# Engineering a nanobody against a Streptomyces lincolnensis protein

The target was the uncharacterized 17.2 kDa protein in the melC2-rnhH intergenic region of Streptomyces lincolnensis.

Target sequence: MSKVEESIEVGVPVHTAYNQWTQFETFPQFMSGVERIEQRTDTLTHWVTSVNGVHKEFDAEITEQIPDERVAWTTVGGEAEQAGVVTFHRLDDDHTKVMLQMDFHPDSVTEKVGDKLGFVKRQTKGDLERFKKFIEERGQETGGWRGAVI

Starting nanobody, numbered sequentially along the chain: EVQVVESGGGLVQPGGSLRLSCAASGFTDGDYMPFMGWYRQAPGNQHERVAIIFRGGRTAYPDSVKGRFTISRDNAKNTGYLQMNSLKSEDTAVYYCAALRFGEFLEKYWGQGTQVTVSS

Modelled complex:
């Protein structure tokens, strides 16, 4: 069981950061390992990723989505086994702390625990830094879904 | 230690019914289970989503089982159930329970699976 936790402060209101994270099909714009995401239902997404030369496709289910608080998911079929949660913490009217936790199982054939953990940590932090740049340069989200999945 | 254990599988004739149970144990105070799901795998296939239920009671089903299967959960016992009615030979598979635990960390657990066989 391998766990990663990374966080970053972003200079936008909490609703802006949260709303952008509900726009799953835009993730390729700031997540380096994501080629595309197709939203198939309100809670089911299909992911195409390419990380460290390894191409994977998998389905993920949104397991919790609470406005301005968190979005959580887990894989439910395909080539990856992982779960994640992103949480949003209001610092003030114009600043938000975004925290991402990932629980993943390295593939015994293609993934080795020690080196893979360090790589995933750096990639996760890099993705958060790209998100920060993306949302701060825009100043507003591309859209938002304010419903709850509980 | 956290465990997820399925039960209730077996052999049944077409048109029959089975009730599967998924018991999750080993949670500490303050932990909760935002998600529980039933999945099935026939030989040579990937896992297929069969039913999911969220902590708030919302459910989802694929068209292949909608109207025949009902998922429910008892949050106090961290136990989920799958009522399977009007079973067909196509429902033959190993059925797996997946549970998501959230506390300090989010963690996913799978059961070992329970065989459901529907045959004449």
């Amino acid at each position: 069981m391998s766990k990663v936790e990374e966080s970053i402060e972003v200079g936008v209101p909490v609703h802006t950061a949260y709303n952008q994270w509900t726009q799953f099909e835009t993730f390729p714009q700031f997540m380096s390992g994501v080629e595309r995401i197709e939203q198939r239902t309100d809670t089911l997404t299909h992911w195409v990723t390419s990380v460290n030369g390894v191409h994977k496709e998998f389905d993920a289910e949104i397991t919790e989505q609470i406005p301005d608080e968190r979005v959580a998911w887990t894989t439910v079929g395909g080539e990856a086994e992982q779960a994640g949660v992103v949480t949003f913490h209001r610092l003030d009217d114009d600043h938000t702390k975004v925290m991402l936790q990932m629980d993943f199982h390295p593939d015994s054939v293609t993934e080795k625990v020690g080196d893979k953990l360090g790589f995933v940590k750096r990639q996760t932090k890099g993705d958060l830094e790209r998100f920060k740049k993306f949302i701060e340069e825009r100043g507003q989200e591309t859209g938002g879904w304010r419903g709850a999945v509980i | 230690e956290v465990q997820v254990v399925e039960s209730g599988g077996g052999l049944v004739q077409p048109g029959g019914s089975l009730r599967l149970s998924c018991a999750a144990s080993g949670f500490t105070d303050g932990d909760y289970m935002p998600f529980m799901g039933w999945y099935r795998q026939a030989p040579g296939n990937q896992h297929e989503r069969v039913a999911i239920i969220f902590r708030g009671g919302r459910t989802a089903y694929p068209d292949s089982v909608k109207g025949r299967f009902t998922i429910s959960r008892d949050n106090a016992k961290n136990t989920g159930y799958l009522q399977m009615n009007s079973l067909k030979s196509e429902d033959t598979a190993v059925y797996y329970c997946a549970a998501l635990r959230f506390g300090e960390f989010l963690e996913k657990y799978w059961g070992q699976g329970t065989q459901v066989t529907v045959s004449s």

All structures and effects described here were computed, and none was measured in a laboratory.

## Mutant 1: P34L + A60Y + E107S + K108R

In the starting binder, P34 grazed target T63, A60 had no consistent partner, and E107 paired with target K3. Binder K108 formed a salt bridge with target E81 and hydrogen bonds with T74 and T75.

Predicted affinity increased greatly, and this mutant became the incumbent. In a shifted pose, L34 lay against target E64 and A72, Y60 packed against target V76 and hydrogen-bonded to its backbone, and S107 hydrogen-bonded to target K3. R108 bridged target E81 and D103. Fuller packing and arginine's reach across both carboxylates probably helped, although no mutation was tested alone.

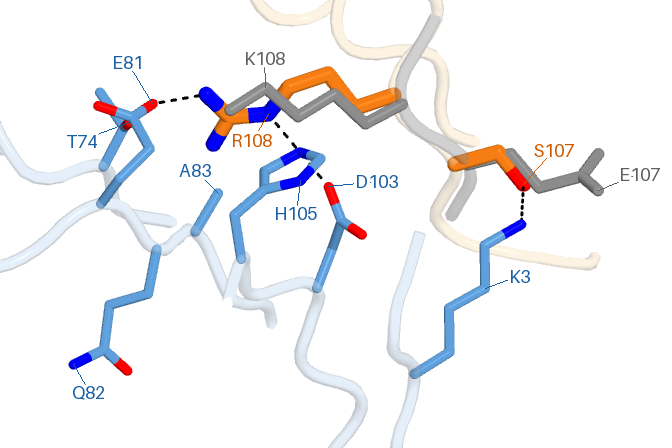
K108R and E107S near target K3, E81 and D103, with the old binder laid onto the new pose, old side chains gray, new ones orange and target residues blue. Each close-up shows one of several predicted models, with close polar atoms joined by dashes; the description keeps to bonds found in a majority of the models.

## Mutant 2: Y32R

Y32, in the binder's CDR1, hydrogen-bonded to target E64 and R70. Its replacement was predicted to be neutral, and the incumbent stayed. R32 formed a salt bridge with target E64 but sat near the positive R70, so attraction and repulsion may have cancelled.

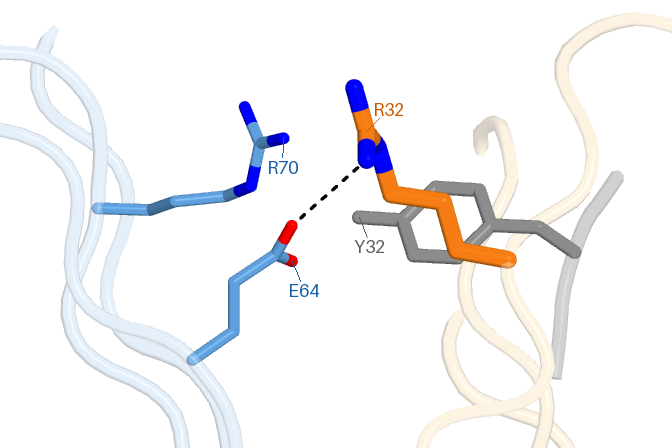
Y32R beside target E64 and R70.

## Mutant 3: F54E + Y60V + R108Y

In CDR2, binder F54 covered target E61, T63 and T74, and Y60 held target V76. In CDR3, R108 paired with target E81 and D103.

The modelled interface deteriorated sharply, and the mutant was discarded. No reliable pose emerged. Placing a carboxylate near target E61, shrinking Y60 and removing the charge of R108 could each have contributed.

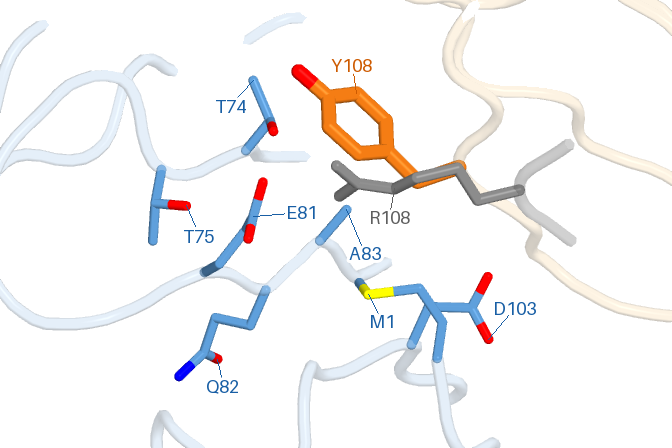
R108Y with target residues including E81 and D103.

## Mutant 4: Y32R + F35Y + F105W

Binder Y32 bonded to target E64 and R70, F35 rested on target T74, and F105 only brushed target E5 and Q101.

Predicted affinity probably decreased, so the incumbent was retained. R32 again met both charges, Y35 stayed on target T74, and W105 spread over target K3, E5 and Q101. Binder R108 lost its salt bridge to target D103, which may have outweighed the added packing.

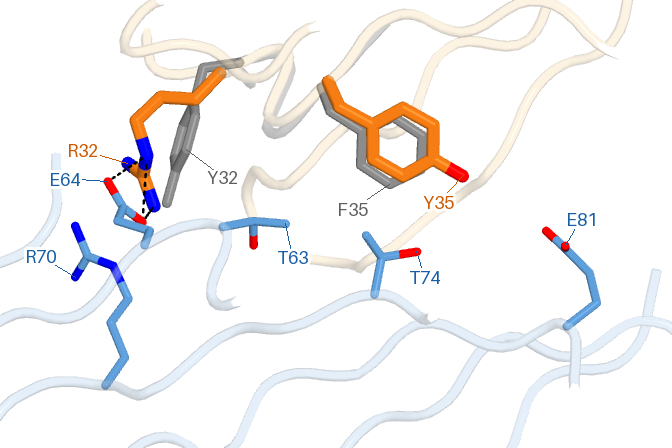
Y32R and F35Y near target E64, R70 and T74.

## Mutant 5: Y32R + F54L + F105V

The mutations replaced Y32, beside target E64 and R70; F54, over target E61, T63 and T74; and F105, at the fringe of target E5 and Q101.

The combination was predicted to be beneficial and became the incumbent. R32 paired with target E64, L54 retained target E61 and T63, and V105 made little contact. Binder Y60 traded its backbone hydrogen bond at target V76 for a bond to E61. Since Y32R alone had been neutral, the smaller side chains may have eased the fit, but their contributions were not separated.

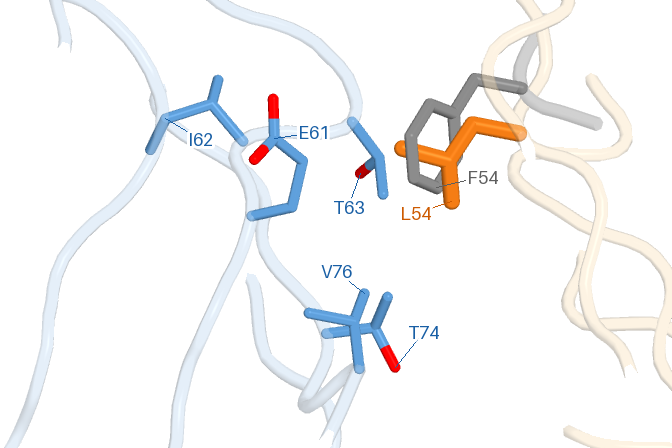
F54L with target residues including E61, T63 and T74.

## Mutant 6: E104G

Binder E104, in CDR3, hydrogen-bonded to target Q101 through its backbone. With glycine there, the modelled interface improved, and the mutation was carried forward.

G104 kept the same bond, and binder R49 gained one to the backbone of target T75. The contacts did not clearly explain the gain. Glycine may have relaxed the loop, or removing a negative charge may have suited a surface rich in carboxylates.

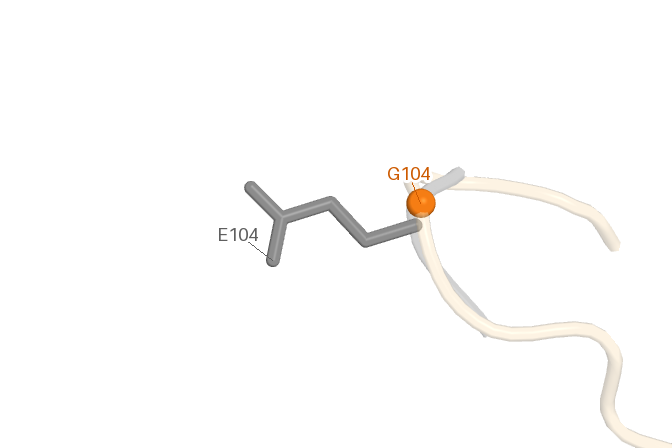
E104G, with no target residue near enough to be drawn.

## Mutant 7: F35H + Y60R + L106Q + R108M

Binder F35 touched target T74, Y60 touched target E61 and V76, and R108 paired with target E81 and D103. L106 nestled against target G84, V85, Q101 and M102, with backbone hydrogen bonds to K3 and Q101.

Predicted affinity fell steeply, and the incumbent stood. The binder could not be placed with confidence. Making hydrophobic contacts polar while removing the R108 salt bridges was a plausible cause.

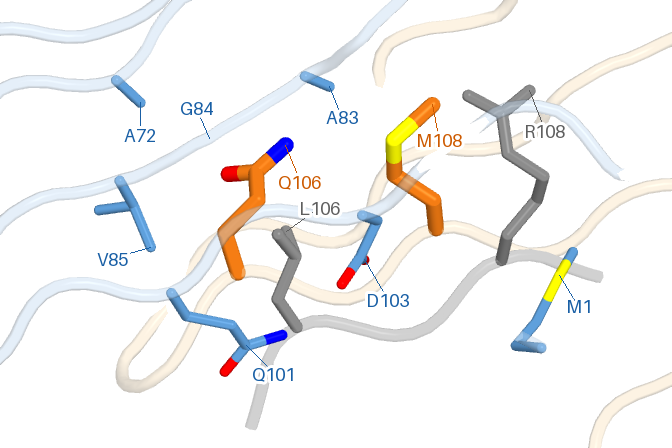
L106Q and R108M near target G84, V85, Q101 and D103.

## Mutant 8: R32E + R55S + L106E

In the incumbent, R32 paired with target E64, R55 leaned on target I150, and L106 occupied the patch around target V85.

These mutations were predicted to be strongly deleterious and were dropped. Although no dependable pose was available, E32 might have repelled target E64, and burying a charge in place of L106 would probably have been costly.

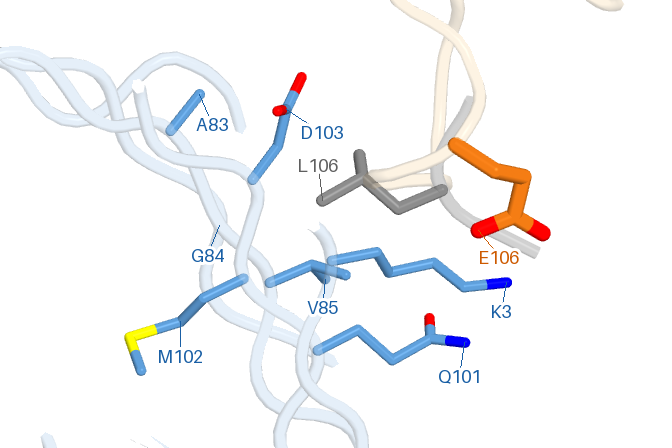
L106E among target residues including G84, V85, Q101 and M102.

## Mutant 9: R32Q + L34N + V105N + L106Y

Binder R32 and L34 both met target E64, with L34 also reaching A72. V105 skimmed target K3 and Q101, while L106 sat against target G84 and V85.

A large decrease in predicted affinity left the incumbent in place. Q32 had no lasting contact, N34 hydrogen-bonded to target T63 and E64, and N105 remained peripheral. Y106 kept the backbone bonds and added a hydrogen bond to target D103, but binder F102 lost target R70 and T87. The new polar contacts apparently did not repay the disturbed packing and lost salt bridges.

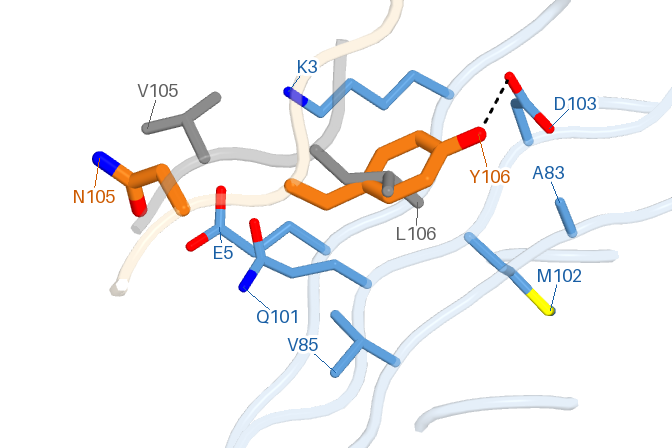
L106Y and V105N near target K3, V85, Q101 and D103.

## Mutant 10: Y60F

Binder Y60 lay against target E61 and V76 and hydrogen-bonded to E61. Removing its hydroxyl left predicted affinity about the same, and tyrosine was kept. F60 preserved the packing, suggesting that the ring mattered more than the hydrogen bond.

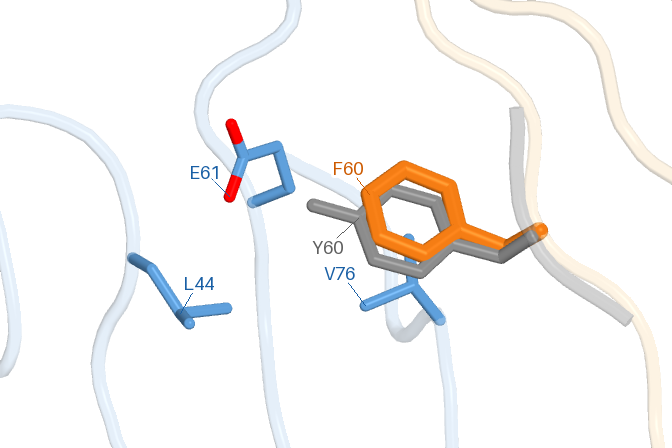
Y60F beside target L44, E61 and V76.

## Mutant 11: V105G

Binder V105 made only glancing contact with target K3 and Q101. Glycine was predicted to be neutral and was not adopted. G105 remained just as loosely engaged, so the valine side chain probably contributed little.

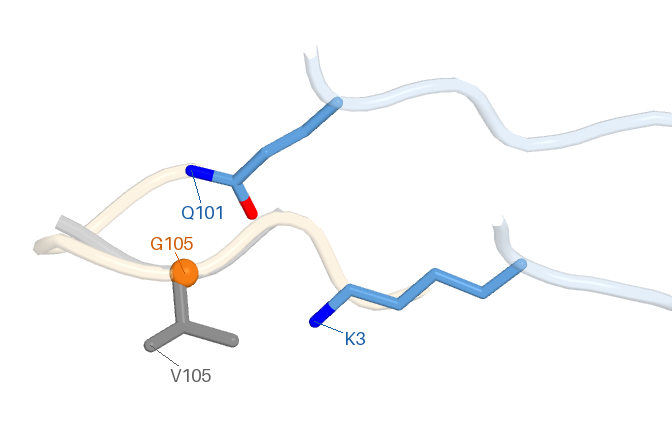
V105G near target K3 and Q101.

## Mutant 12: R58Y + L100K + L106Q

Binder R58 formed a salt bridge with target E61, L100 rested against target D103, and L106 filled the site beside target V85.

The modelled interface deteriorated severely, and the incumbent was unchanged. No trustworthy pose remained. Losing the ion pair and making both leucine positions polar offered likely, but inseparable, explanations.

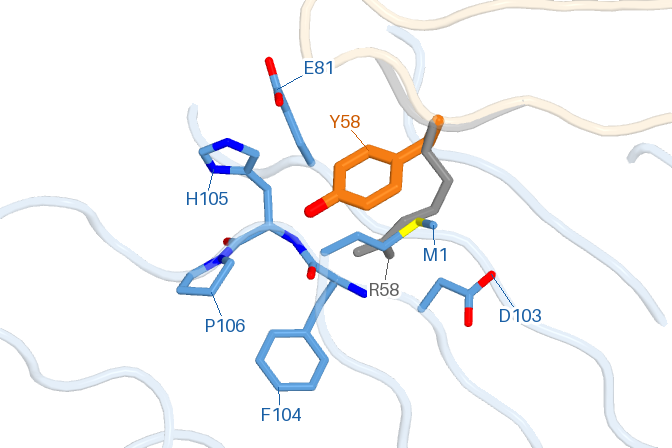
R58Y with the old binder laid onto the new pose, showing target residues including E81, D103 and H105.

## Mutant 13: F35N + R55Y + R58H + R108Y

Binder F35 and R55 touched target T74 and I150, respectively. R58 paired with target E61, and R108 with target E81 and D103.

Predicted affinity decreased greatly, and the mutant was set aside. N35 hydrogen-bonded to target T74 and H58 to target E61, while Y55 kept target I150 and Y108 lay against target M1 and D103. The salt bridges from binder positions 58 and 108 disappeared, as did that from R49 to target E81. Weaker charge complementarity was therefore a likely cause.

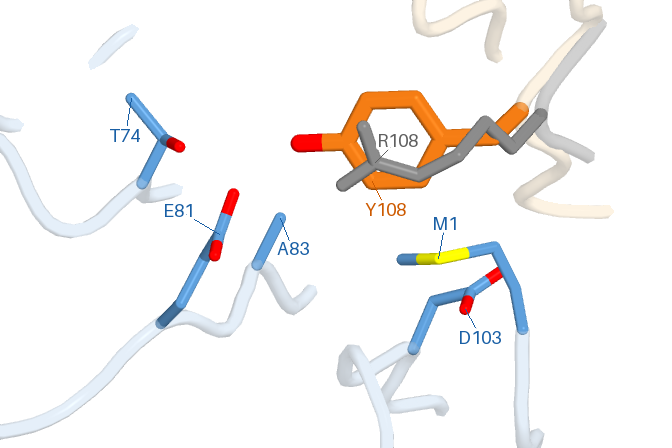
R108Y near target M1, E81 and D103.

## Mutant 14: V105W

Tryptophan replaced binder V105, which scarcely reached target K3 and Q101. The modelled interface was about as good as before, so valine remained. W105 settled against target E5 without evident benefit. Tolerance of both glycine and tryptophan suggested a position with spare room at the interface edge.

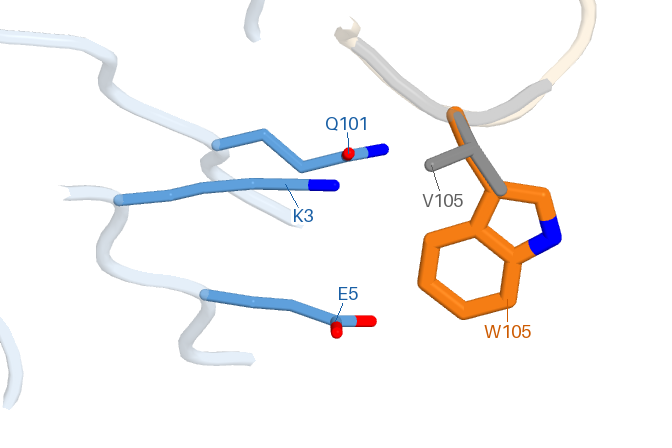
V105W beside target K3, E5 and Q101.

## Mutant 15: F35Y + F102Y + V105W

Binder F35 lay on target T74, F102 covered target R70, V85 and T87, and V105 lightly met target K3 and Q101.

This set was predicted to be deleterious and was not retained. Y35 kept target T74 and W105 reached target E5, but Y102 lost target T87. Because V105W alone had been neutral, suspicion fell on the added hydroxyls, especially that of Y102, which may have displaced its ring.

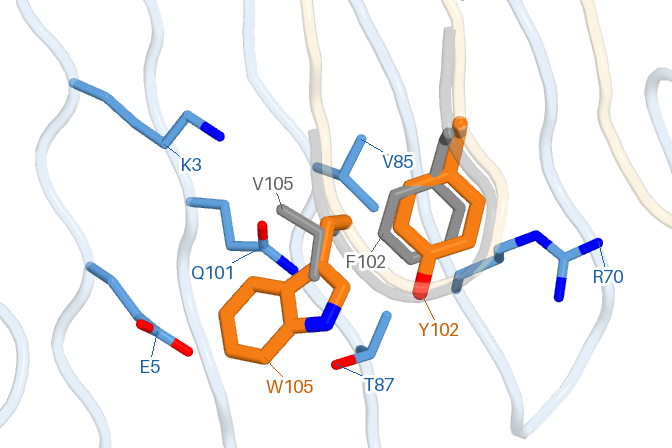
F102Y and V105W near target E5, R70, V85 and T87.

## Mutant 16: F35Y + G56S + T59A

Binder F35 contacted target T74, whereas G56 and T59 in CDR2 had no persistent partners. Predicted affinity hardly moved, and the incumbent held. Y35 still touched target T74, and S56 and A59 remained unengaged. Tyrosine thus seemed tolerable at position 35, strengthening the inference against F102Y in the preceding mutant.

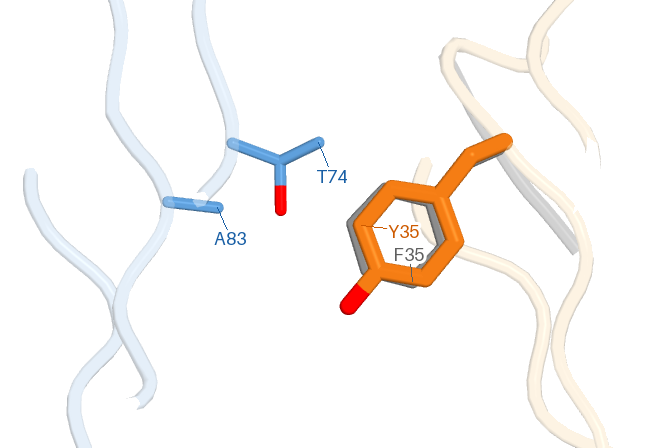
F35Y beside target T74 and A83.

## Mutant 17: L34K + R55S + Y60I + V105Q

Binder L34 packed against target E64 and A72, R55 against target I150, and Y60 against target E61 and V76. V105 grazed target K3 and Q101.

Together the mutations were predicted to be highly deleterious, and they were rejected. The pose was too uncertain to interpret. Given the tolerance of position 105, lost packing in CDR1 and CDR2 was the likelier cause.

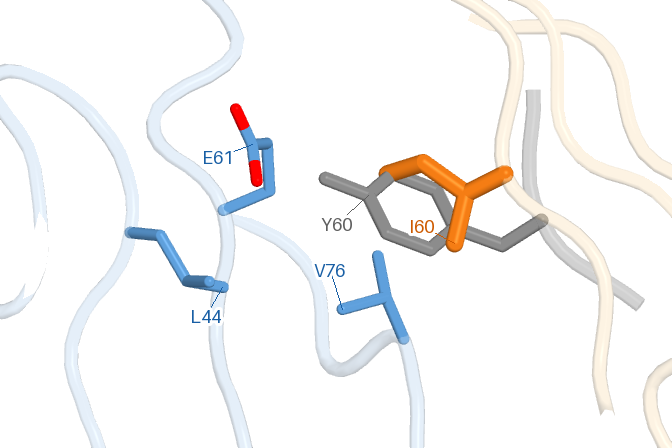
Y60I near target L44, E61 and V76.

## Y32R + P34L + F54L + A60Y + E104G + F105V + E107S + K108R

The best design was mutant 6, which also carried the mutations of mutants 1 and 5. Its predicted affinity was far above that of the starting nanobody, and its interface was modelled with confidence.

Final sequence: EVQVVESGGGLVQPGGSLRLSCAASGFTDGDRMLFMGWYRQAPGNQHERVAIILRGGRTYYPDSVKGRFTISRDNAKNTGYLQMNSLKSEDTAVYYCAALRFGGVLSRYWGQGTQVTVSS

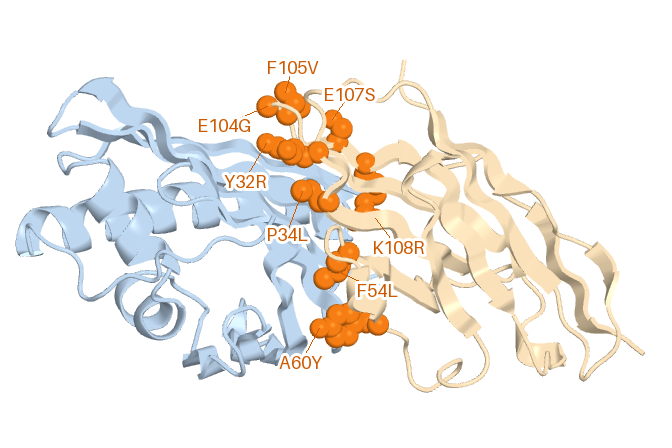
The whole final complex, with the target pale blue, the binder pale orange and side chains that differ from the start as orange spheres.

## What the predictions favored

The predictions favored positive side chains facing the acidic residues of the target's strands: binder R108 at target E81 and D103, R49 at target E81, and R58 at target E61. Arginine offered no clear advantage by itself at binder position 32, where target R70 adjoined E64.

They also favored hydrophobic packing across those strands. Binder L34 covered target A72, L54 met target T63, and L100 met target D103. Aromatic rings suited binder positions 35 and 60, over target T74 and V76, with either phenylalanine or tyrosine tolerated. In CDR3, F102 and L106 flanked target V85, while G104 and L106 made backbone hydrogen bonds to target Q101. Glycine was preferred to glutamate at binder position 104, whereas position 105 accepted very different sizes.

The changes to avoid were removing the salt-bridging arginines at positions 58 and 108, putting polar or charged residues in place of the packing leucines, and probably adding a hydroxyl to F102. Every mutant that replaced binder L106 or R108 suffered a large decrease in predicted affinity, although each carried other mutations as well.